# A nanobody against a PrtN family protein

A phenylalanine at the end of a helix, followed at once by a second, lies in the middle of this site on a pyocin activator PrtN family protein from Roseobacteraceae. Acidic residues flank the pair, and a helix bearing lysine and arginine runs nearby.

Target sequence: MQTIFMLMGRYDARVMVPLEAVRQDFFPELSLNLLKTKTDSGEIPLVVTRLGSSQKSGRMVHVKDLADFLDEQVKKARTEARRKAA

Starting nanobody: EVQLVESGGGLVQAGGFLRLSCELRGSTSDIYSVAWFRQAPGKEREFVAGMIGLTSYAEFVKGRFTISRDNAKSTVYLQMSSLKPEDTAIYFCARLDFPILVTEAEYYPYWGRGTQVTVSS

This is the structural model for those sequences.
């Protein structure tokens, strides 16, 4: 089953979800402000979009971008595990 | 240095309950997942439950076990109820510094020493 379909089940088939929902599910140890800082800097390579024209507009994550991010984390973990096994 | 310390194992009668604790020490990462595995004699370690914010459970424990966390104490819990003799095993907590849940033990670089759970009939 593809990651994006599992996420659509999690988020009630939404295309865009609030960054706070993503934080609660995948980054519970980070404050929302810290997650904003790390995604803005690229330290966490999760694509985050502001909806609307205001700087006060909420940060959103497209479910496909979240799926791509999670798939890349699995690849990194698999590579790390193989390196340690060698 | 990352260190995981399990506690709460013991001997219990079938139908009983236990709560296992996994204290996370020495961590410098704020991005991680924790999983519980178990290993019966002569068997490979098998996934029981895992957590980041989301939770995931092996089918053989759904409805009986609950994973939770207390961030103030840096502790992850496995609440076990309706215990059966086939739940007898050494239970290990494991940590992965990625925001993902995987069921394969070989992905996890950090392990506790385990805590014995024995369920008598």
């Amino acid at each position: 089953m593809q990651t994006i379909f599992m996420l659509m089940g999690r988020y009630d088939a939404r295309v865009m979800v609030p960054l706070e929902a993503v934080r609660q599910d995948f980054f519970p140890e980070l404050s929302l402000n810290l997650l904003k800082t790390k995604t803005d800097s690229g330290e966490i390579p999760l694509v985050v979009t502001r909806l609307g024209s205001s700087q006060k507009s909420g940060r959103m994550v497209h479910v496909k971008d979240l799926a791509d991010f999670l798939d890349e984390q699995v690849k990194k973990a698999r590579t790390e595990a193989r390196r340690k096994a060698a | 240095e990352v260190q995981l310390v399990e506690s709460g194992g013991g001997l219990v009668q079938a139908g009983g309950f236990l709560r296992l604790s996994c204290e996370l020490r020495g961590s410098t990462s704020d991005i991680y997942s924790v999983a519980w595995f178990r290993q019966a004699p002569g068997k490979e370690r098998e996934f029981v439950a895992g957590m980041i914010g989301l939770t995931s459970y092996a089918e053989f424990v759904k409805g009986r076990f609950t994973i939770s966390r207390d961030n103030a104490k840096s502790t992850v819990y496995l609440q076990m109820s309706s215990l059966k003799p086939e739940d007898t095993a050494i239970y290990f907590c494991a940590r992965l510094d990625f925001p993902i849940l995987v069921t394969e033990a070989e992905y996890y670089p950090y392990w506790g020493r385990g805590t014995q759970v024995t369920v008598s009939s």

All structures here are computed, and every verdict on binding is a prediction drawn from them, not a measurement. Residues are numbered sequentially along each chain, without an antibody numbering scheme. Each design applies its swaps to the best design so far and is compared with it.

## Design 1: L54M and F98Q

Q: The binder's L54, in CDR2, lies against the target's R10, D25 and F26. Its F98, in CDR3, rests on the target's Q73, K76 and A77. What do methionine and glutamine do in their places?

A: The modelled interface holds about level, so the starting design stays. M54 keeps the target's R10 and F26, along with a backbone hydrogen bond to D25, while Q98 reaches Q73 and A77. The aromatic ring seems dispensable, although the two swaps could offset each other.

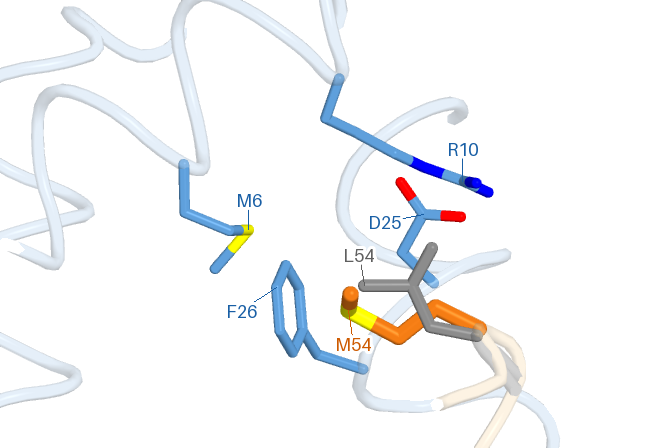
L54M beside the target's M6, R10, D25 and F26, with the old side chain gray, the new one orange and target residues blue. Here and below, any dashes link polar atoms that lie close in one sampled model; the discussion ignores those that don't recur across predictions.

## Design 2: L54I

Q: The binder's L54 also pairs its backbone with that of the target's D25. How does its isomer isoleucine fare?

A: It is less likely to bind, by the model, and has no reliable placement. Branching next to the backbone may disturb that hydrogen bond or the fit against the target's F26.

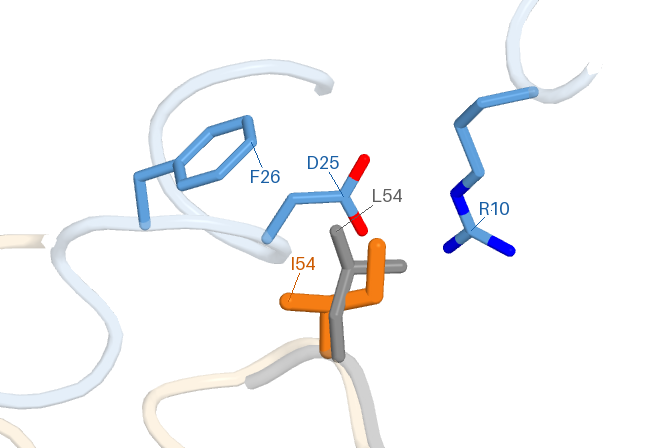
L54I with the target's R10, D25 and F26.

## Design 3: I31V and Y107D

Q: In CDR1, the binder's I31 nestles among the target's F27, L30 and I44. In CDR3, its Y107 leans on and hydrogen-bonds to the target's R78. What follows from valine and aspartate?

A: The modelled interface deteriorates sharply, and the docking becomes uncertain. Valine may underfill the hydrophobic patch, and aspartate offers little surface to the arginine despite its opposite charge. Either could be responsible.

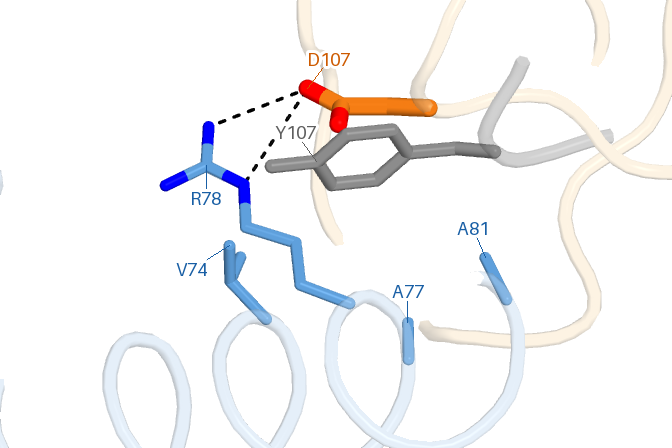
Y107D with the target's V74, A77, R78 and A81.

## Design 4: F98L

Q: The ring of the binder's F98 spans the target's Q73, K76 and A77. What happens with leucine?

A: The modelled interface improves, and this becomes the best design so far. L98 keeps the target's K76 and A77, and the binder's L96 now meets A77 too. A smaller hydrophobic side chain may let CDR3 settle closer to the helix.

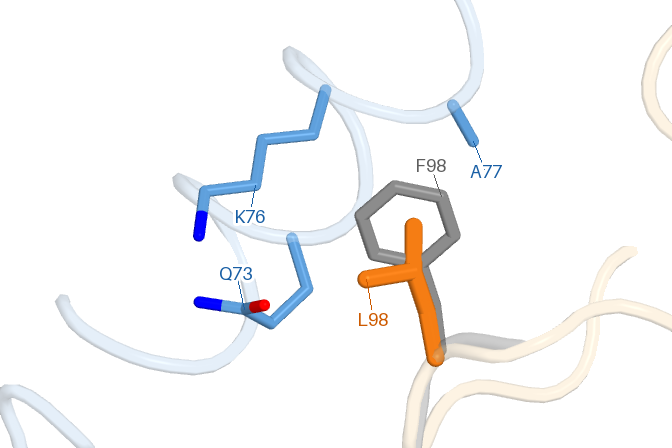
F98L with the target's Q73, K76 and A77.

## Design 5: G53T and L98Y

Q: The binder's G53, in CDR2, forms a backbone hydrogen bond with the target's D25, and its L98 covers the target's K76 and A77. How do threonine and tyrosine compare?

A: By the model, this design is far less likely to bind, and its position is unresolved. Threonine may crowd the backbone pairing, while tyrosine restores bulk at 98. Their effects cannot be separated.

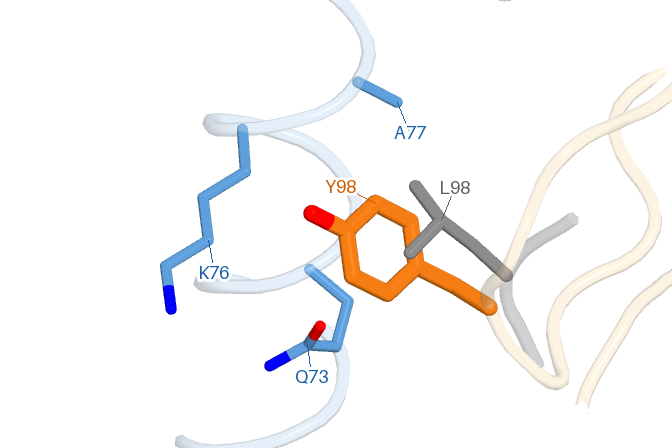
L98Y with the target's Q73, K76 and A77.

## Design 6: I31L

Q: The binder's I31 touches the target's F27, L30 and I44. What does moving its branch point do?

A: Leucine makes the modelled interface deteriorate badly, leaving no dependable complex. Since size and hydrophobicity hardly change, the patch probably selects for isoleucine's shape.

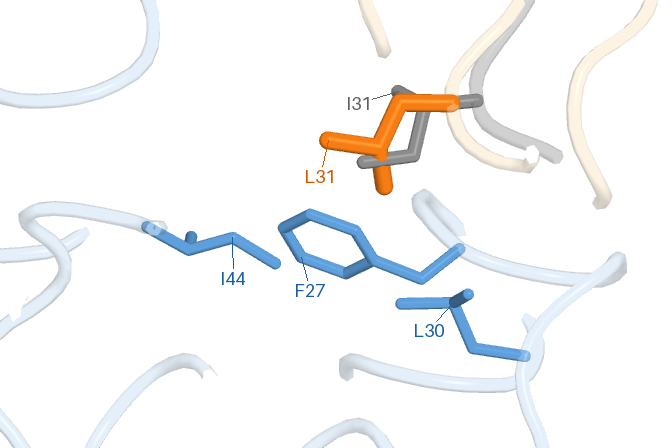
I31L with the target's F27, L30 and I44.

## Design 7: G53A and P109Y

Q: The binder's G53 sits against the backbone of the target's D25, and its P109, in CDR3, meets the target's K84. What comes of alanine and tyrosine?

A: Binding is much less likely, by the model, which cannot place the nanobody with confidence. Even a methyl group may be too much at 53, though losing the proline could also reshape CDR3.

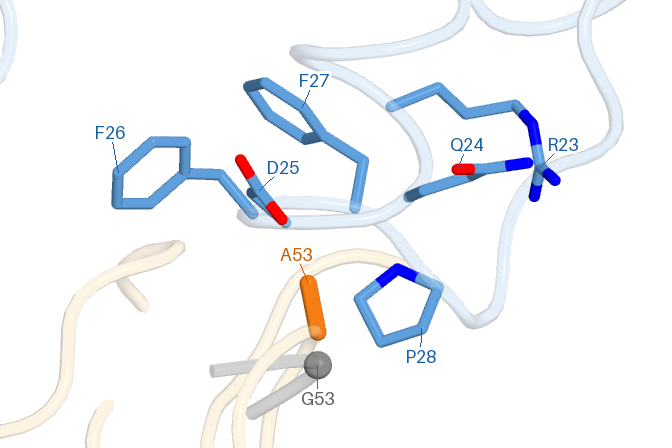
G53A with the target's R23 through P28.

## Design 8: D30I and P99I

Q: The binder's D30, in CDR1, starts out touching the target's L30. Its P99, in CDR3, tucks among the target's F26, F27, F69 and Q73. What if both become isoleucine?

A: The modelled interface deteriorates severely, with no trustworthy arrangement. Losing proline's compact ring from the aromatic cluster is a plausible cause, but the pair does not isolate it.

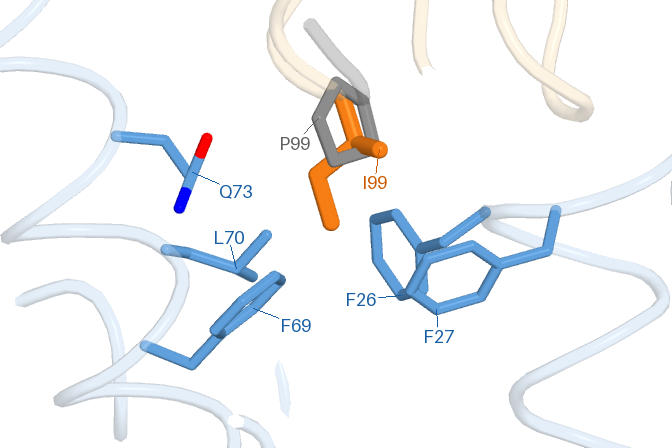
P99I with the target's F26, F27, F69, L70 and Q73.

## Design 9: Y107L

Q: The binder's Y107 gives the target's R78 both a hydrogen bond and a surface to lie on. What does leucine change?

A: The design is far more likely to bind, by the model, and the swap is carried forward. L107 still lies against R78, which now forms a salt bridge with the binder's E104. Removing the tyrosine may free the arginine for a charged partner.

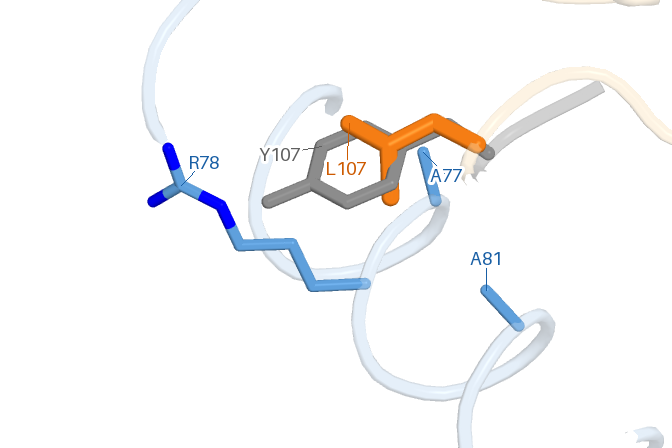
Y107L with the target's A77, R78 and A81.

## Design 10: P99L

Q: The target's F26, F27, F69 and Q73 surround the binder's P99. How does leucine fare there?

A: A large deterioration of the modelled interface follows, and no convincing binding mode emerges. Proline probably both fits the aromatic hollow and holds the loop in shape, which hydrophobicity alone cannot do.

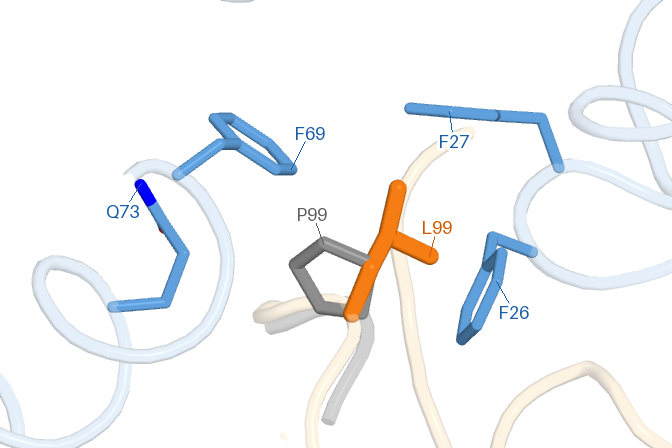
P99L with the target's F26, F27, F69 and Q73.

## Design 11: L98T

Q: The binder's L98 lies over the target's K76 and A77. What is the effect of threonine?

A: By the model, binding becomes far less likely. T98 only grazes the target's Q73, so it is probably too short to cover the helix surface.

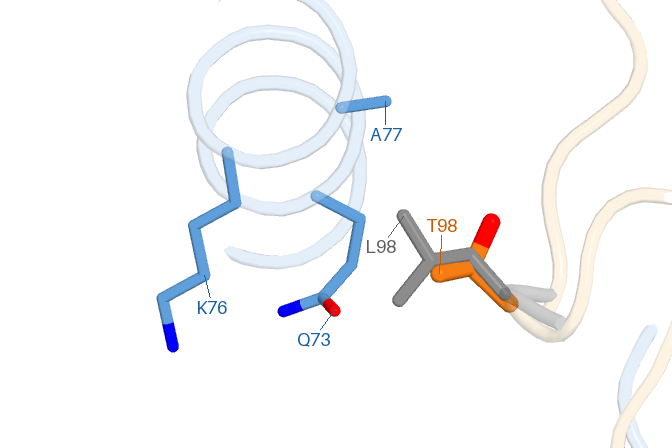
L98T with the target's Q73, K76 and A77.

## Design 12: L96I and L107M

Q: In CDR3, the binder's L96 meets the target's A77, and its L107 meets the target's R78. What do isoleucine and methionine bring?

A: The modelled interface deteriorates greatly. I96 only brushes A77, while M107 touches A77 and R78. The binder's L98 gains the target's Q73 and V74, which its I100 loses, and its P99 gains the target's L70. The hydrogen bond from binder Y32 to target E29 also disappears. CDR3 seems to shift, through either swap or both.

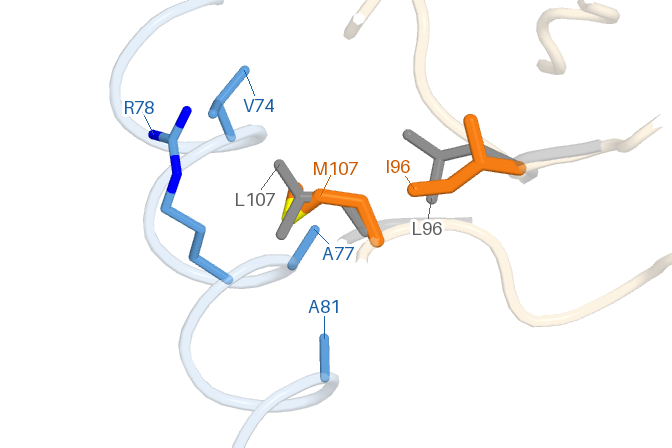
L107M and L96I with the target's V74, A77, R78 and A81.

## Design 13: Y32W and G53D

Q: The binder's Y32, in CDR1, rests on and hydrogen-bonds to the target's E29, while its G53 pairs with the target's D25. How do tryptophan and aspartate do?

A: This design is much less likely to bind, by the model, and its orientation is in doubt. Aspartate would bring bulk and negative charge close to D25, and tryptophan may also be too large.

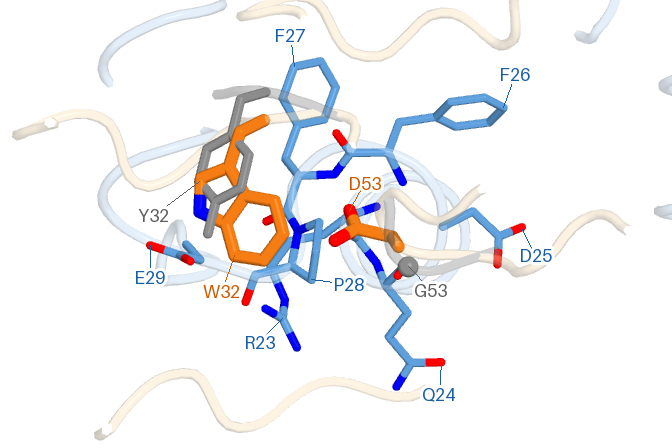
G53D and Y32W, laid onto the earlier design's pose, with the target's R23 through E29.

## Design 14: L98E

Q: The binder's L98 contacts the target's A77 and positively charged K76. What happens with glutamate?

A: The modelled interface deteriorates steeply, and the nanobody finds no clear seat. Similarly sized glutamine appears tolerated in design 1, so the cost may come from burying a charge against A77.

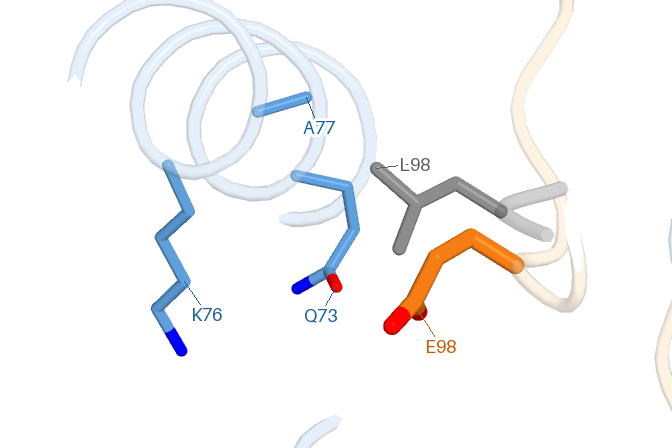
L98E with the target's Q73, K76 and A77.

## Design 15: I31D and G53A

Q: The binder's I31 fills the patch formed by the target's F27, L30 and I44, and its G53 adjoins the target's D25. What results from aspartate and alanine?

A: The model finds binding far less likely and offers no credible complex. A charge suits this oily patch poorly, and alanine may again crowd the backbone. Neither swap can be singled out.

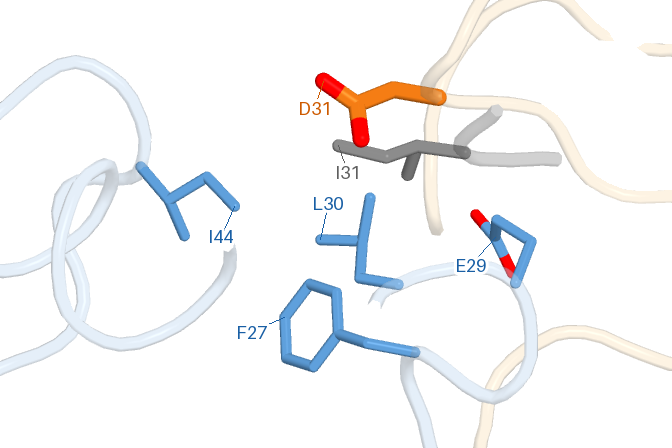
I31D with the target's F27, E29, L30 and I44.

## Design 16: L54M and L96F

Q: The binder's L54 now contacts the target's D25 and F26, and its L96 the target's A77. How do methionine and phenylalanine compare?

A: The modelled interface deteriorates drastically, and the placement is unreliable. Methionine seems acceptable in design 1, so suspicion falls on the bulky ring at 96, though the surrounding sequence differs.

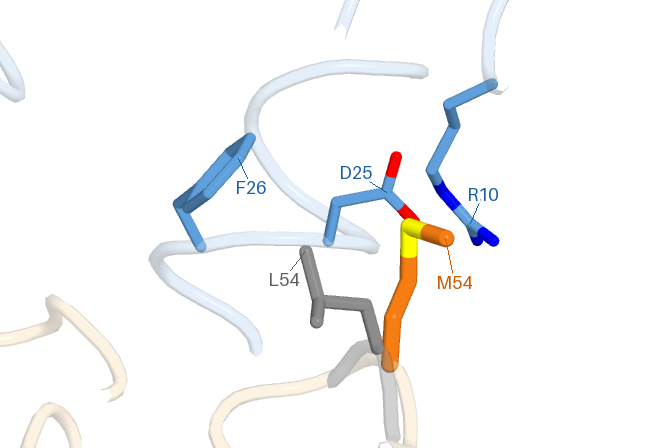
L54M, laid onto the earlier design's pose, with the target's R10, D25 and F26.

## Design 17: L54N

Q: The binder's L54 hydrogen-bonds through its backbone to the target's D25 and covers F26. What does asparagine do?

A: It leaves the design far less likely to bind, by the model, with no settled geometry. Its polar amide is probably a poor substitute for leucine's hydrocarbon against the aromatic ring.

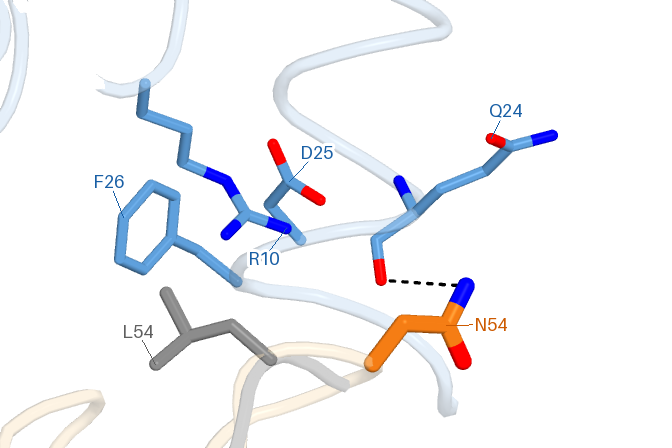
L54N with the target's R10, Q24, D25 and F26.

## Design 18: D30M and Y32F

Q: The binder's D30 now lies near the target's similarly charged E29, to which its Y32 donates a hydrogen bond. What follows from methionine and phenylalanine?

A: The modelled interface improves, and both swaps are kept. M30 reaches the target's E29, L30 and L34, while F32 stays against E29 without the hydrogen bond. Trading repulsion for hydrophobic contact is a likely explanation, but neither swap is tested alone.

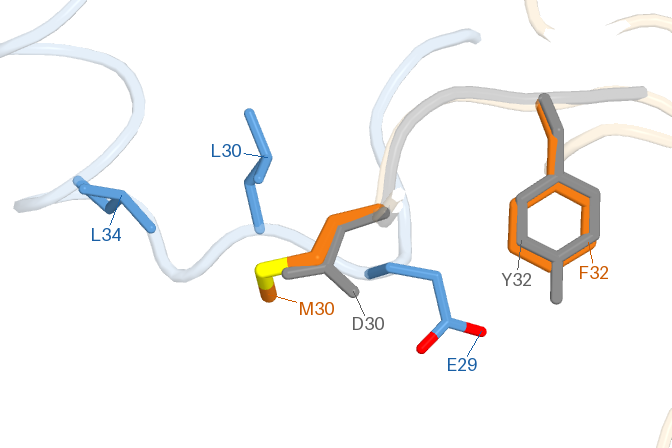
D30M and Y32F with the target's E29, L30 and L34.

## The resulting nanobody

The overall best is design 18, carrying D30M, Y32F, F98L and Y107L. Its interface is confidently predicted, and by the model it is far more likely to bind than the start.

Final sequence: EVQLVESGGGLVQAGGFLRLSCELRGSTSMIFSVAWFRQAPGKEREFVAGMIGLTSYAEFVKGRFTISRDNAKSTVYLQMSSLKPEDTAIYFCARLDLPILVTEAELYPYWGRGTQVTVSS

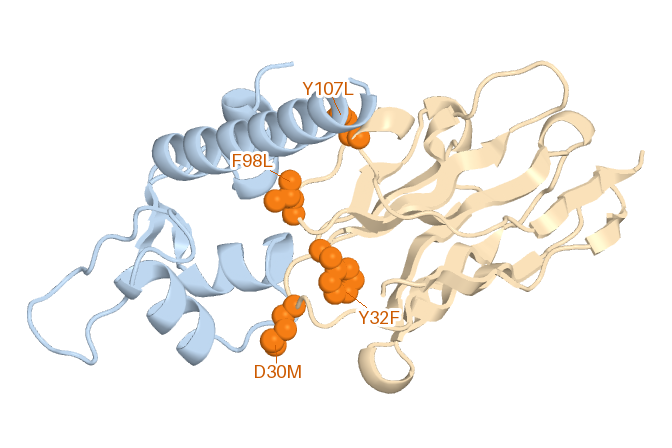
The whole final complex, with the target pale blue, the binder pale orange and side chains that differ from the start as orange spheres.

## What this target wants

Around the target's F26 and F27, the predictions favor precise hydrophobic shapes: isoleucine at binder position 31, proline at 99 and leucine, or possibly methionine, at 54. Binder positions 53 and 54 pair with the backbone of the target's D25. Glycine looks safest at 53, although it is only ever replaced alongside another swap.

Along the target's helix from Q73 to R78, they favor leucine at binder positions 98 and 107, and probably 96, with the binder's E104 free to meet R78. Near the target's E29, they favor binder M30 and F32 together, while the framework's R69 and N71 supply a salt bridge and a hydrogen bond. Those framework residues, like the binder's I52 and I100, make contacts but remain untested.

The predictions argue against leucine at binder positions 31 or 99, isoleucine or asparagine at 54, and threonine or glutamate at 98. More tentatively, they argue against any side chain at 53 and an acid at 30.